A helical surface offers a binder no obvious pocket, so the problem is to fit side chains between its projecting groups while accommodating their charges. The target here is a four-helix bundle protein from a Gemmatimonadaceae bacterium, and the binder is a nanobody. All structures and effects on binding are computed rather than measured.

Target sequence: MHHYQQLDIWRRGLTLSAELHRHARSVRPAWSDRSLLDQITRAATSVPANVAEGALRGTNREFARFLSIAMASAAELHSLLILAGECGLLEVEQAERWCDEAVALRRMAAGLRARANGDRQWRNKQ

Starting nanobody: QVQLQESGGGLVQPGGSLRLSCAASGSISSILAEGWYRQAPGKQREPVAISLLGVLLLYAEPVKGRFTISRDNAQNKVYLQMNSLKPEDTAVYYCWLFLEGSESLSWGQGTQVTVSS

The predicted pose of the binder on its target:
């Protein structure tokens, strides 16, 4: 059974995005914290969105470019989740699980970008 | 557990329109994403249109402005409206869904679209 690595980042990114969107809808509006929740959901959705956009462009160079954006979005998400946990806006254990997933998404994007760039073919030039 | 069936393909003249339909049946949880791929003879399968969470729509460059993806949540159907069809749109068109909780995409069997004078 073959798993396509680019589909894994996309599937897991969408699943996390859906969880975070549902959480943001379920929380009573803490009016001062609405902006942070909006930034979290936007950063989460940006990961699978940029993977899909890169795949639609049709070249490995464009795919790698959009994966760099996805990596930055995953790092932003991770930072925002840490802040939300420290501010008491999220349960500690749930914030930790979501942070672990954001880190995993960033790592998957980095690995997929390296494959799209052909970094293994460049190792002898280092 | 989820079965997808495409329909609406056929033969059409250049400049014409078709509407592809993808009916989902079986155990259907929340649909997180849906889309269409196509494969022309002798070519690799390529993405055509993608919908994320039902709100973010993305299209391959050759079809932008001509094709529209949509979903009917009540009937669990996904559509691809194809306008201003060109001979290079000739391909087998496949729908797919990503259901919450699944580990893989669910795929249809494909429907042939032929654009020819």
């Amino acid at each position: 059974m073959h798993h396509y690595q680019q589909l894994d980042i996309w599937r897991r990114g969408l699943t996390l995005s859906a969880e975070l969107h549902r959480h943001a809808r379920s929380v009573r509006p803490a009016w001062s914290d609405r902006s942070l929740l909006d930034q979290i959901t936007r950063a989460a959705t940006s990961v699978p969105a940029n993977v899909a956009e890169g795949a639609l462009r049709g070249t490995n160079r464009e795919f790698a470019r959009f994966l760099s954006i996805a990596m930055a979005s995953a790092a932003e998400l991770h930072s925002l989740l840490i802040l939300a946990g420290e501010c008491g806006l999220l349960e500690v254990e749930q914030a930790e699980r979501w942070c672990d997933e954001a880190v995993a998404l960033r790592r998957m994007a980095a690995g997929l970008r390296a494959r799209a760039n052909g970094d293994r073919q460049w190792r002898n030039k280092q | 557990q989820v079965q997808l069936q495409e329909s609406g393909g056929g033969l059409v003249q250049p400049g014409g329109s078709l509407r592809l339909s993808c009916a989902a049946s079986g155990s259907i949880s929340s649909i997180l994403a849906e889309g269409w791929y196509r494969q022309a003879p002798g070519k690799q399968r390529e993405p055509v249109a993608i919908s994320l969470l039902g709100v973010l729509l993305l299209y391959a460059e050759p079809v932008k402005g001509r094709f529209t993806i949509s979903r009917d949540n009540a009937q669990n159907k996904v559509y691809l409206q194809m306008n201003s069809l060109k001979p290079e749109d000739t391909a087998v068109y496949y729908c797919w869904l990503f259901l919450e909780g699944s580990e893989s995409l669910s795929w249809g069997q494909g429907t042939q679209v032929t654009v020819s004078s």

Residues are numbered sequentially along each chain, not by an antibody scheme. Every edit is to the nanobody, and each variant is compared with the incumbent, the best design so far.

## Variant 1: L32R/Y59F

In CDR1, L32 rests against target L14 and A18, while Y59 in CDR2 grazes target L56. One would expect the L32R/Y59F variant to bind more weakly than the incumbent. F59 keeps its marginal contact. R32 hydrogen-bonds to target T15 but leaves L14 and approaches the positive R22, so repulsion and lost packing may outweigh the new bond.

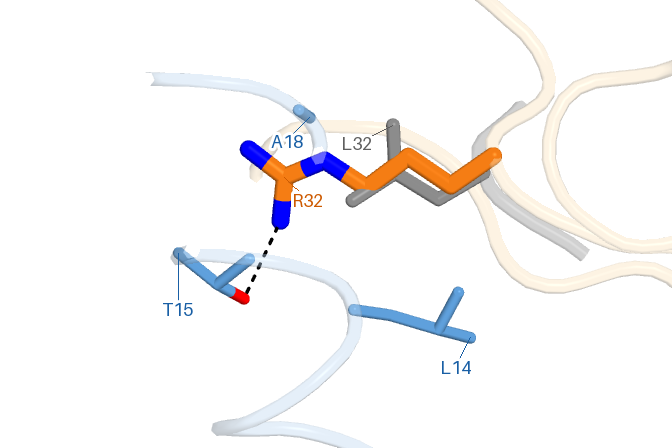
L32R beside target L14, T15 and A18, with the old side chain gray, the new one orange and target residues blue. Throughout, dashed lines are the polar contacts of just the one model drawn; the text counts only contacts that most of the models share.

## Variant 2: L53P/L105N

L53 in CDR2 also lies against target L14 and A18, and L105 in CDR3 meets target W10. If we introduce L53P/L105N, predicted binding is far looser. No reliable binding arrangement emerges. Both leucines are lost and proline constrains the backbone, but these effects cannot be separated.

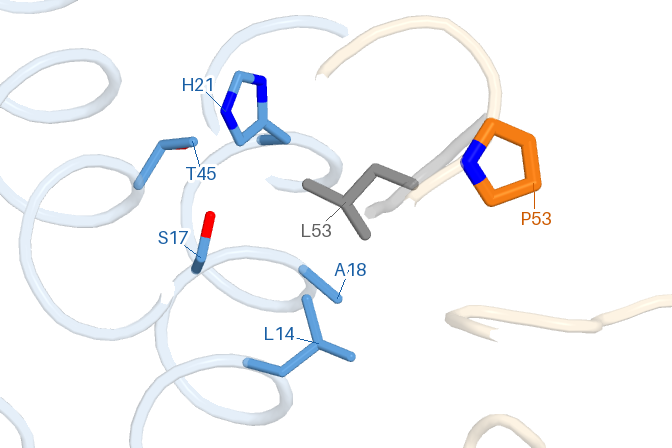
L53P near target L14, S17, A18, H21 and T45.

## Variant 3: L53N/F98E

This pair replaces L53, on target L14 and A18, and CDR3's F98, which covers target W10, R11 and L14. Here L53N/F98E sharply lowers predicted binding. The nanobody cannot be placed confidently, plausibly because two polar groups now face a largely nonpolar patch.

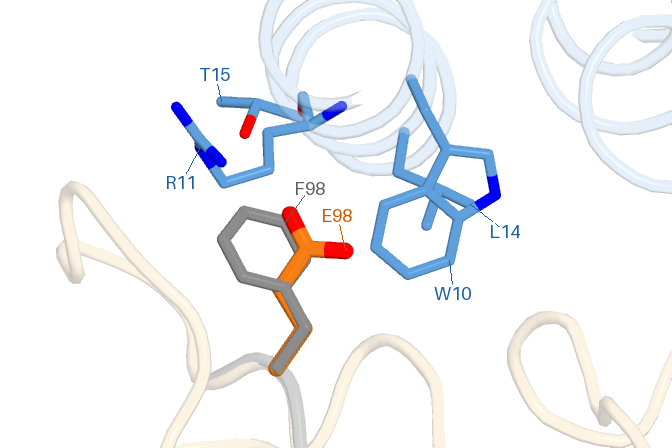
F98E, overlaid on the earlier design's pose, with target W10, R11, L14 and T15.

## Variant 4: L56Y

The nanobody's L56, in CDR2, only brushes target A49. Binding after L56Y is predicted to improve. The tyrosine settles against A49, and nanobody L58 gains contact with target E53, suggesting a closer fit along this edge. L56Y is carried forward.

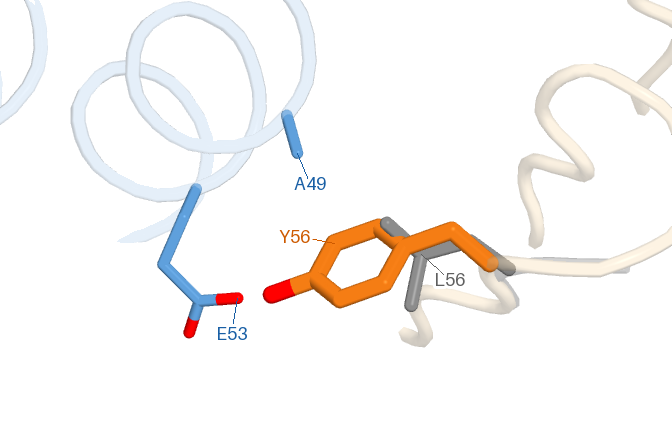
L56Y with target A49 and E53.

## Variant 5: L32R/F98Y

L32 contacts target L14 and A18, and F98 spans target W10, R11 and L14. On assessment, L32R/F98Y is predicted to underperform the incumbent. R32 again hydrogen-bonds to target T15, this time keeping L14 but losing A18, while Y98 loses R11. Either loss could contribute.

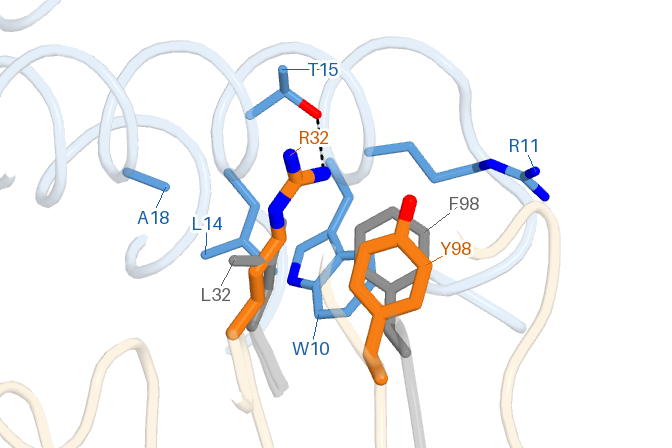
F98Y and L32R with target W10, R11, L14, T15 and A18.

## Variant 6: L53Y/W96Y

In the incumbent, L53 sits against target L14 and S17, and W96 in CDR3 against target W10. The predicted consequence of L53Y/W96Y is weakened binding. Y53 hydrogen-bonds to target S17 and the L14 backbone. Y96 trades W10 for a hydrogen bond to target Y4, and nanobody L58 loses target E53. Hydrogen bonds must repay the cost of displacing water, and these may not compensate for the lost packing.

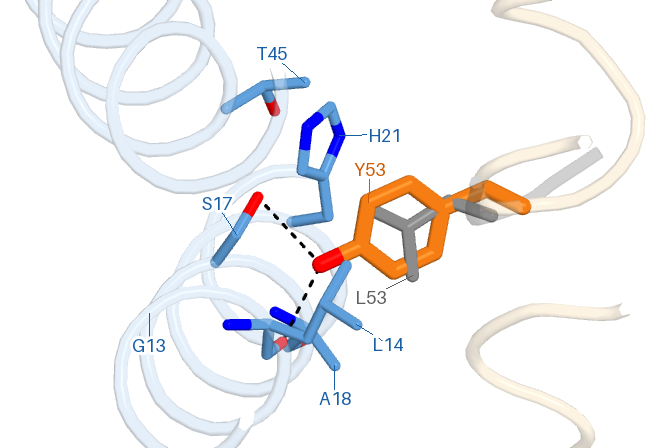
L53Y among target G13, L14, S17, A18, H21 and T45.

## Variant 7: L105D

L105 now leans on target Q5. One would expect the L105D variant to bind less tightly. Aspartate only skims target Q5 and R11, forming no salt bridge, and nanobody I50 loses target L56. A short, charged side chain probably cannot replace leucine's nonpolar surface.

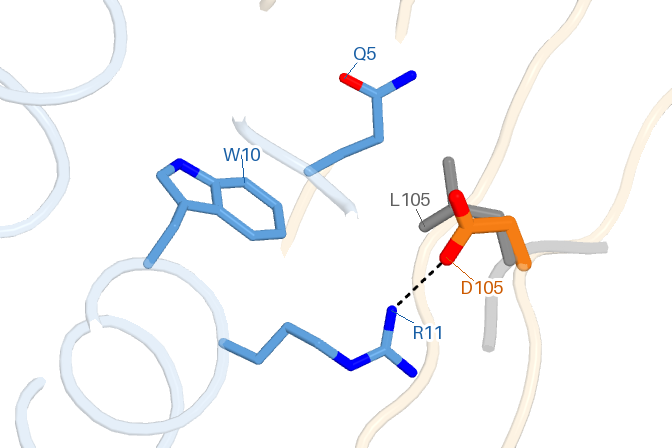
L105D with target Q5, W10 and R11.

## Variant 8: F98K/E100A

F98 covers target W10, R11 and L14, while nearby E100 forms a salt bridge with target R22. If we introduce F98K/E100A, we predict much looser binding. No dependable pose remains. Placing lysine near R11 and removing the salt bridge could each be responsible.

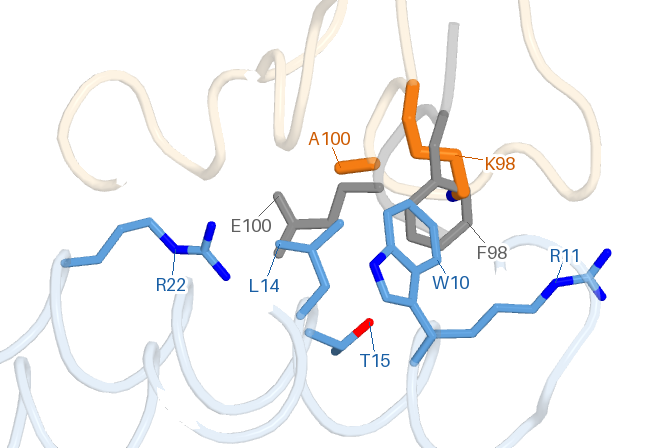
F98K and E100A with target W10, R11, L14, T15 and R22.

## Variant 9: L53Q/L58I

L53 contacts target L14 and S17, and L58 in CDR2 lies across target A52, E53 and L56. Here L53Q/L58I lowers predicted binding. Glutamine makes only glancing contacts, and isoleucine exchanges target A52 and L56 for A49. Changed polarity at one position and changed branching at the other may both loosen the fit.

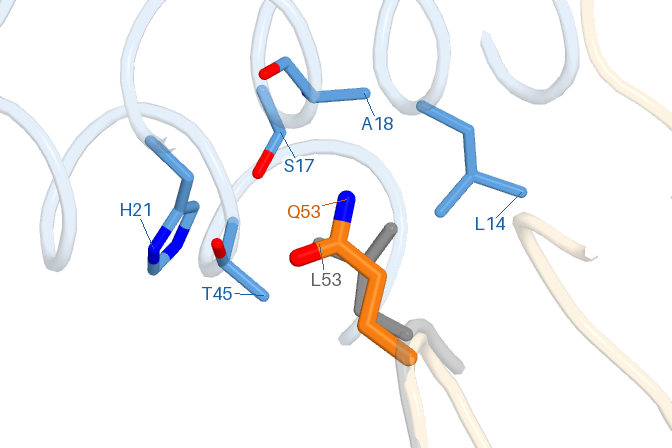
L53Q near target L14, S17, A18, H21 and T45.

## Variant 10: I50Y/L58M

I50 in CDR2 meets target Y4 and L56, while L58 contacts target A52, E53 and L56. Binding after I50Y/L58M is predicted to fall. Both replacements touch the target only lightly, suggesting that the branched originals fit this region better.

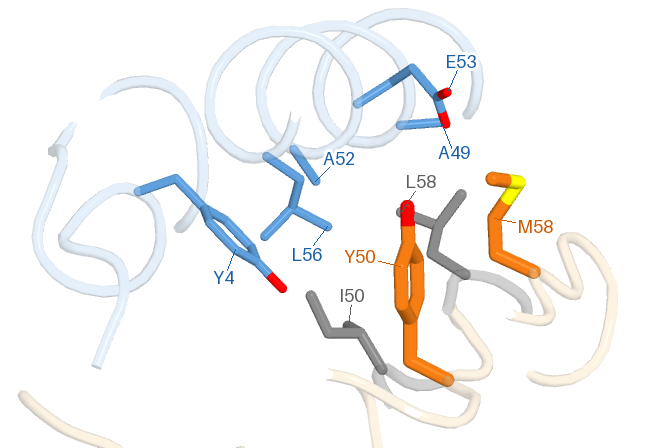
L58M and I50Y with target Y4, A49, A52, E53 and L56.

## Variant 11: V55L/F98L

V55 in CDR2 has no persistent target contact, whereas F98 touches target W10, R11 and L14. On assessment, V55L/F98L is predicted to outperform the incumbent. L55 just reaches target H21, L98 retains W10 and R11, and nanobody L32 gains target T15. Although L58 loses target E53 and E100 approaches the like-charged target E19, the smaller residue at 98 or the longer one at 55 may improve seating. Both edits are carried forward.

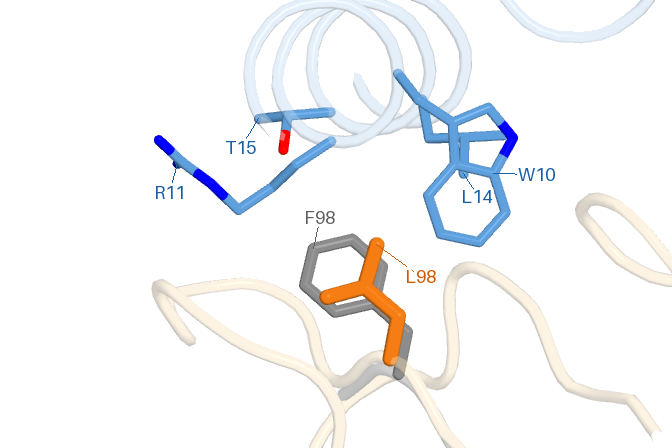
F98L with target W10, R11, L14 and T15.

## Variant 12: Y56V/S104T

Y56 rests on target A49, and S104 in CDR3 grazes target L7. The predicted consequence of Y56V/S104T is strengthened binding. V56 only brushes target T45 and A49, and T104 makes no lasting contact, so the contacts do not explain the gain. Both edits join the incumbent.

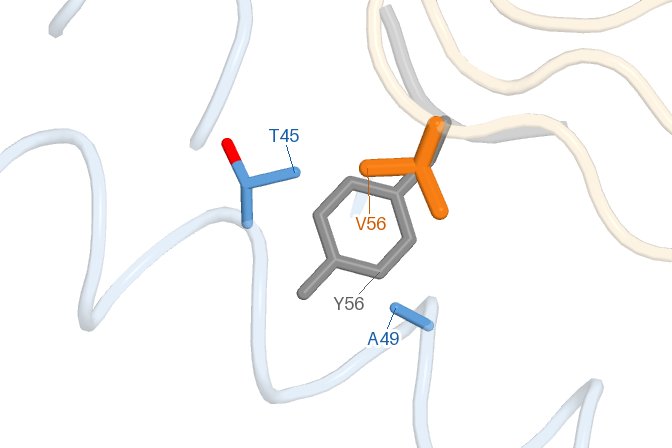
Y56V with target T45 and A49.

## Variant 13: L53W

L53 nestles against target L14, S17 and A18. One would expect the L53W variant to bind far more weakly. Tryptophan hydrogen-bonds to the target's L14 backbone and reaches T45 and P48, but leaves A18, while nanobody L55 loses target H21. Given the other substitutions here, the likely requirement is a nonpolar side chain of leucine's size and shape.

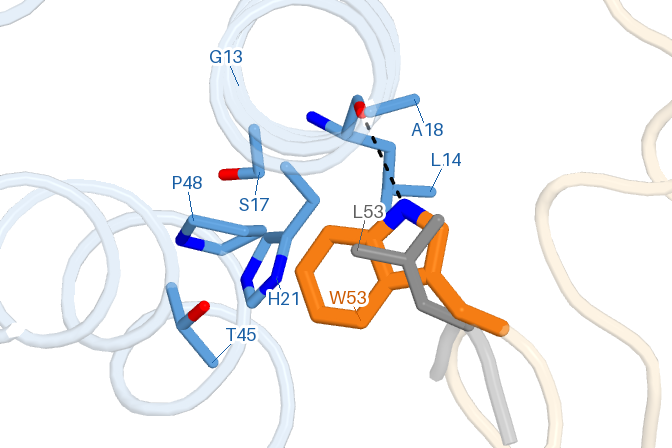
L53W among target G13, L14, S17, A18, H21, T45 and P48.

## Variant 14: S30W/L52I

S30 in CDR1 skims target R22, and L52 in CDR2 bridges target W10, L14 and A49. If we introduce S30W/L52I, predicted binding becomes far looser. No credible pose is found. Added bulk at 30 or branching closer to the backbone at 52 could be the cause.

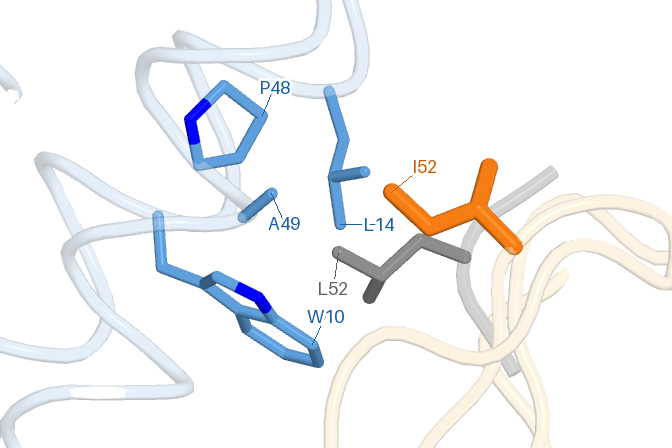
L52I, overlaid on the earlier design's pose, with target W10, L14, P48 and A49.

## Variant 15: V56G/Y59H

V56 lightly touches target T45 and A49, as Y59 does target L56. Here V56G/Y59H greatly lowers predicted binding. Neither replacement holds a contact, and nanobody L32 and I50 lose target T15 and L56, respectively. Glycine may make CDR2 too flexible, though histidine could also contribute.

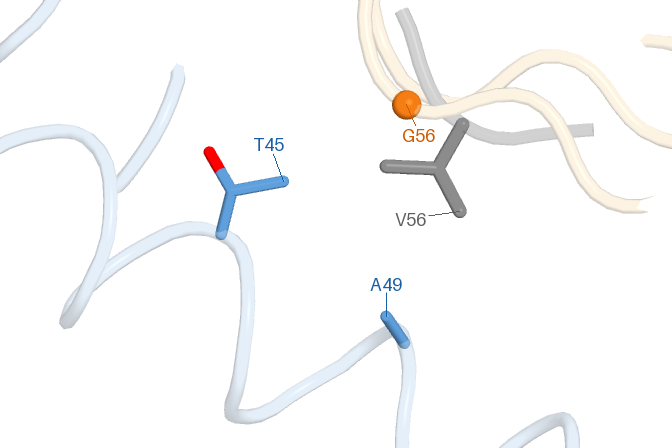
V56G with target T45 and A49.

## Variant 16: V56F/L98I

V56 borders target T45 and A49, and L98 contacts target W10 and R11. Binding after V56F/L98I is predicted to drop sharply. F56 meets T45 and I98 keeps both partners, but the nanobody shifts: its A33 and L52 lose target W10, while I50 gains it. Tyrosine was accommodated at 56 earlier, so bulk alone is an unlikely explanation, and the altered branching at 98 may matter.

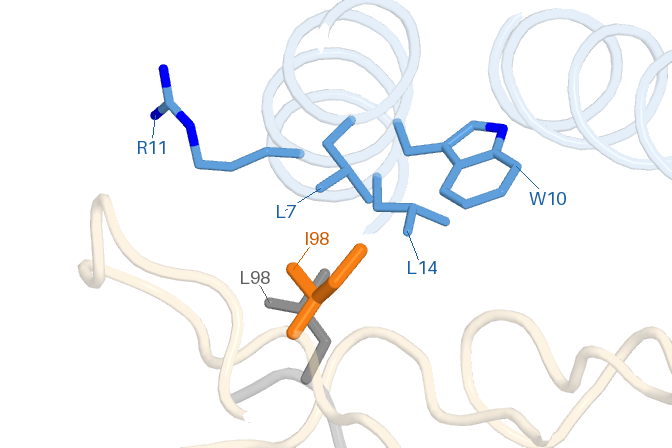
L98I with target L7, W10, R11 and L14.

## What the target asks of a binder

The best design is variant 12, which differs from the start by V55L/L56V/F98L/S104T. It is predicted to bind far better than the starting nanobody, with a confidently modelled interface.

Final nanobody: QVQLQESGGGLVQPGGSLRLSCAASGSISSILAEGWYRQAPGKQREPVAISLLGLVLLYAEPVKGRFTISRDNAQNKVYLQMNSLKPEDTAVYYCWLLLEGSETLSWGQGTQVTVSS

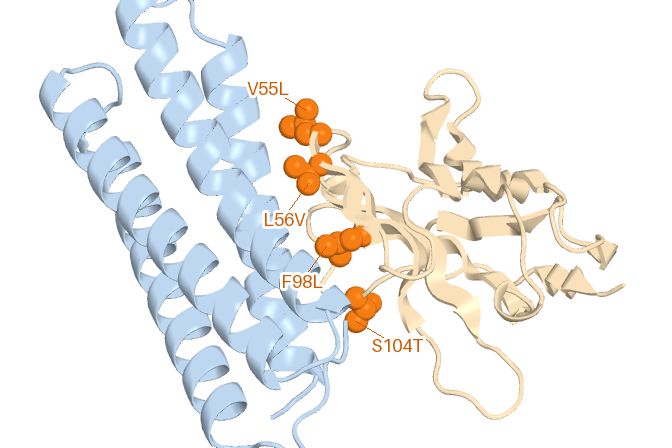
The final complex, with the target pale blue, the nanobody pale orange and side chains that differ from the start as orange spheres.

The predictions favor nonpolar coverage of target W10 and L14. Nanobody A33, L52, W96, L98 and L105 surround the tryptophan, while L32, L52 and L53 cover the leucine. Framework P47 and CDR2's I50 meet target L56, and nanobody L58 and L55 reach target A52 and H21. An acidic residue at 100 supplies the salt bridge to target R22, although its value was never isolated.

Leucine is favored at 53 and, alongside L55, at 98. Position 56 accommodates tyrosine or valine, depending on context. The predictions discourage tryptophan at 53 and aspartate at 105 and, less directly because the edits were paired, charge at 32 or 98, glycine at 56 and isoleucine in place of the interface leucines. Above all, they favor closely fitting aliphatic side chains over added bulk or hydrogen bonds gained at the expense of packing.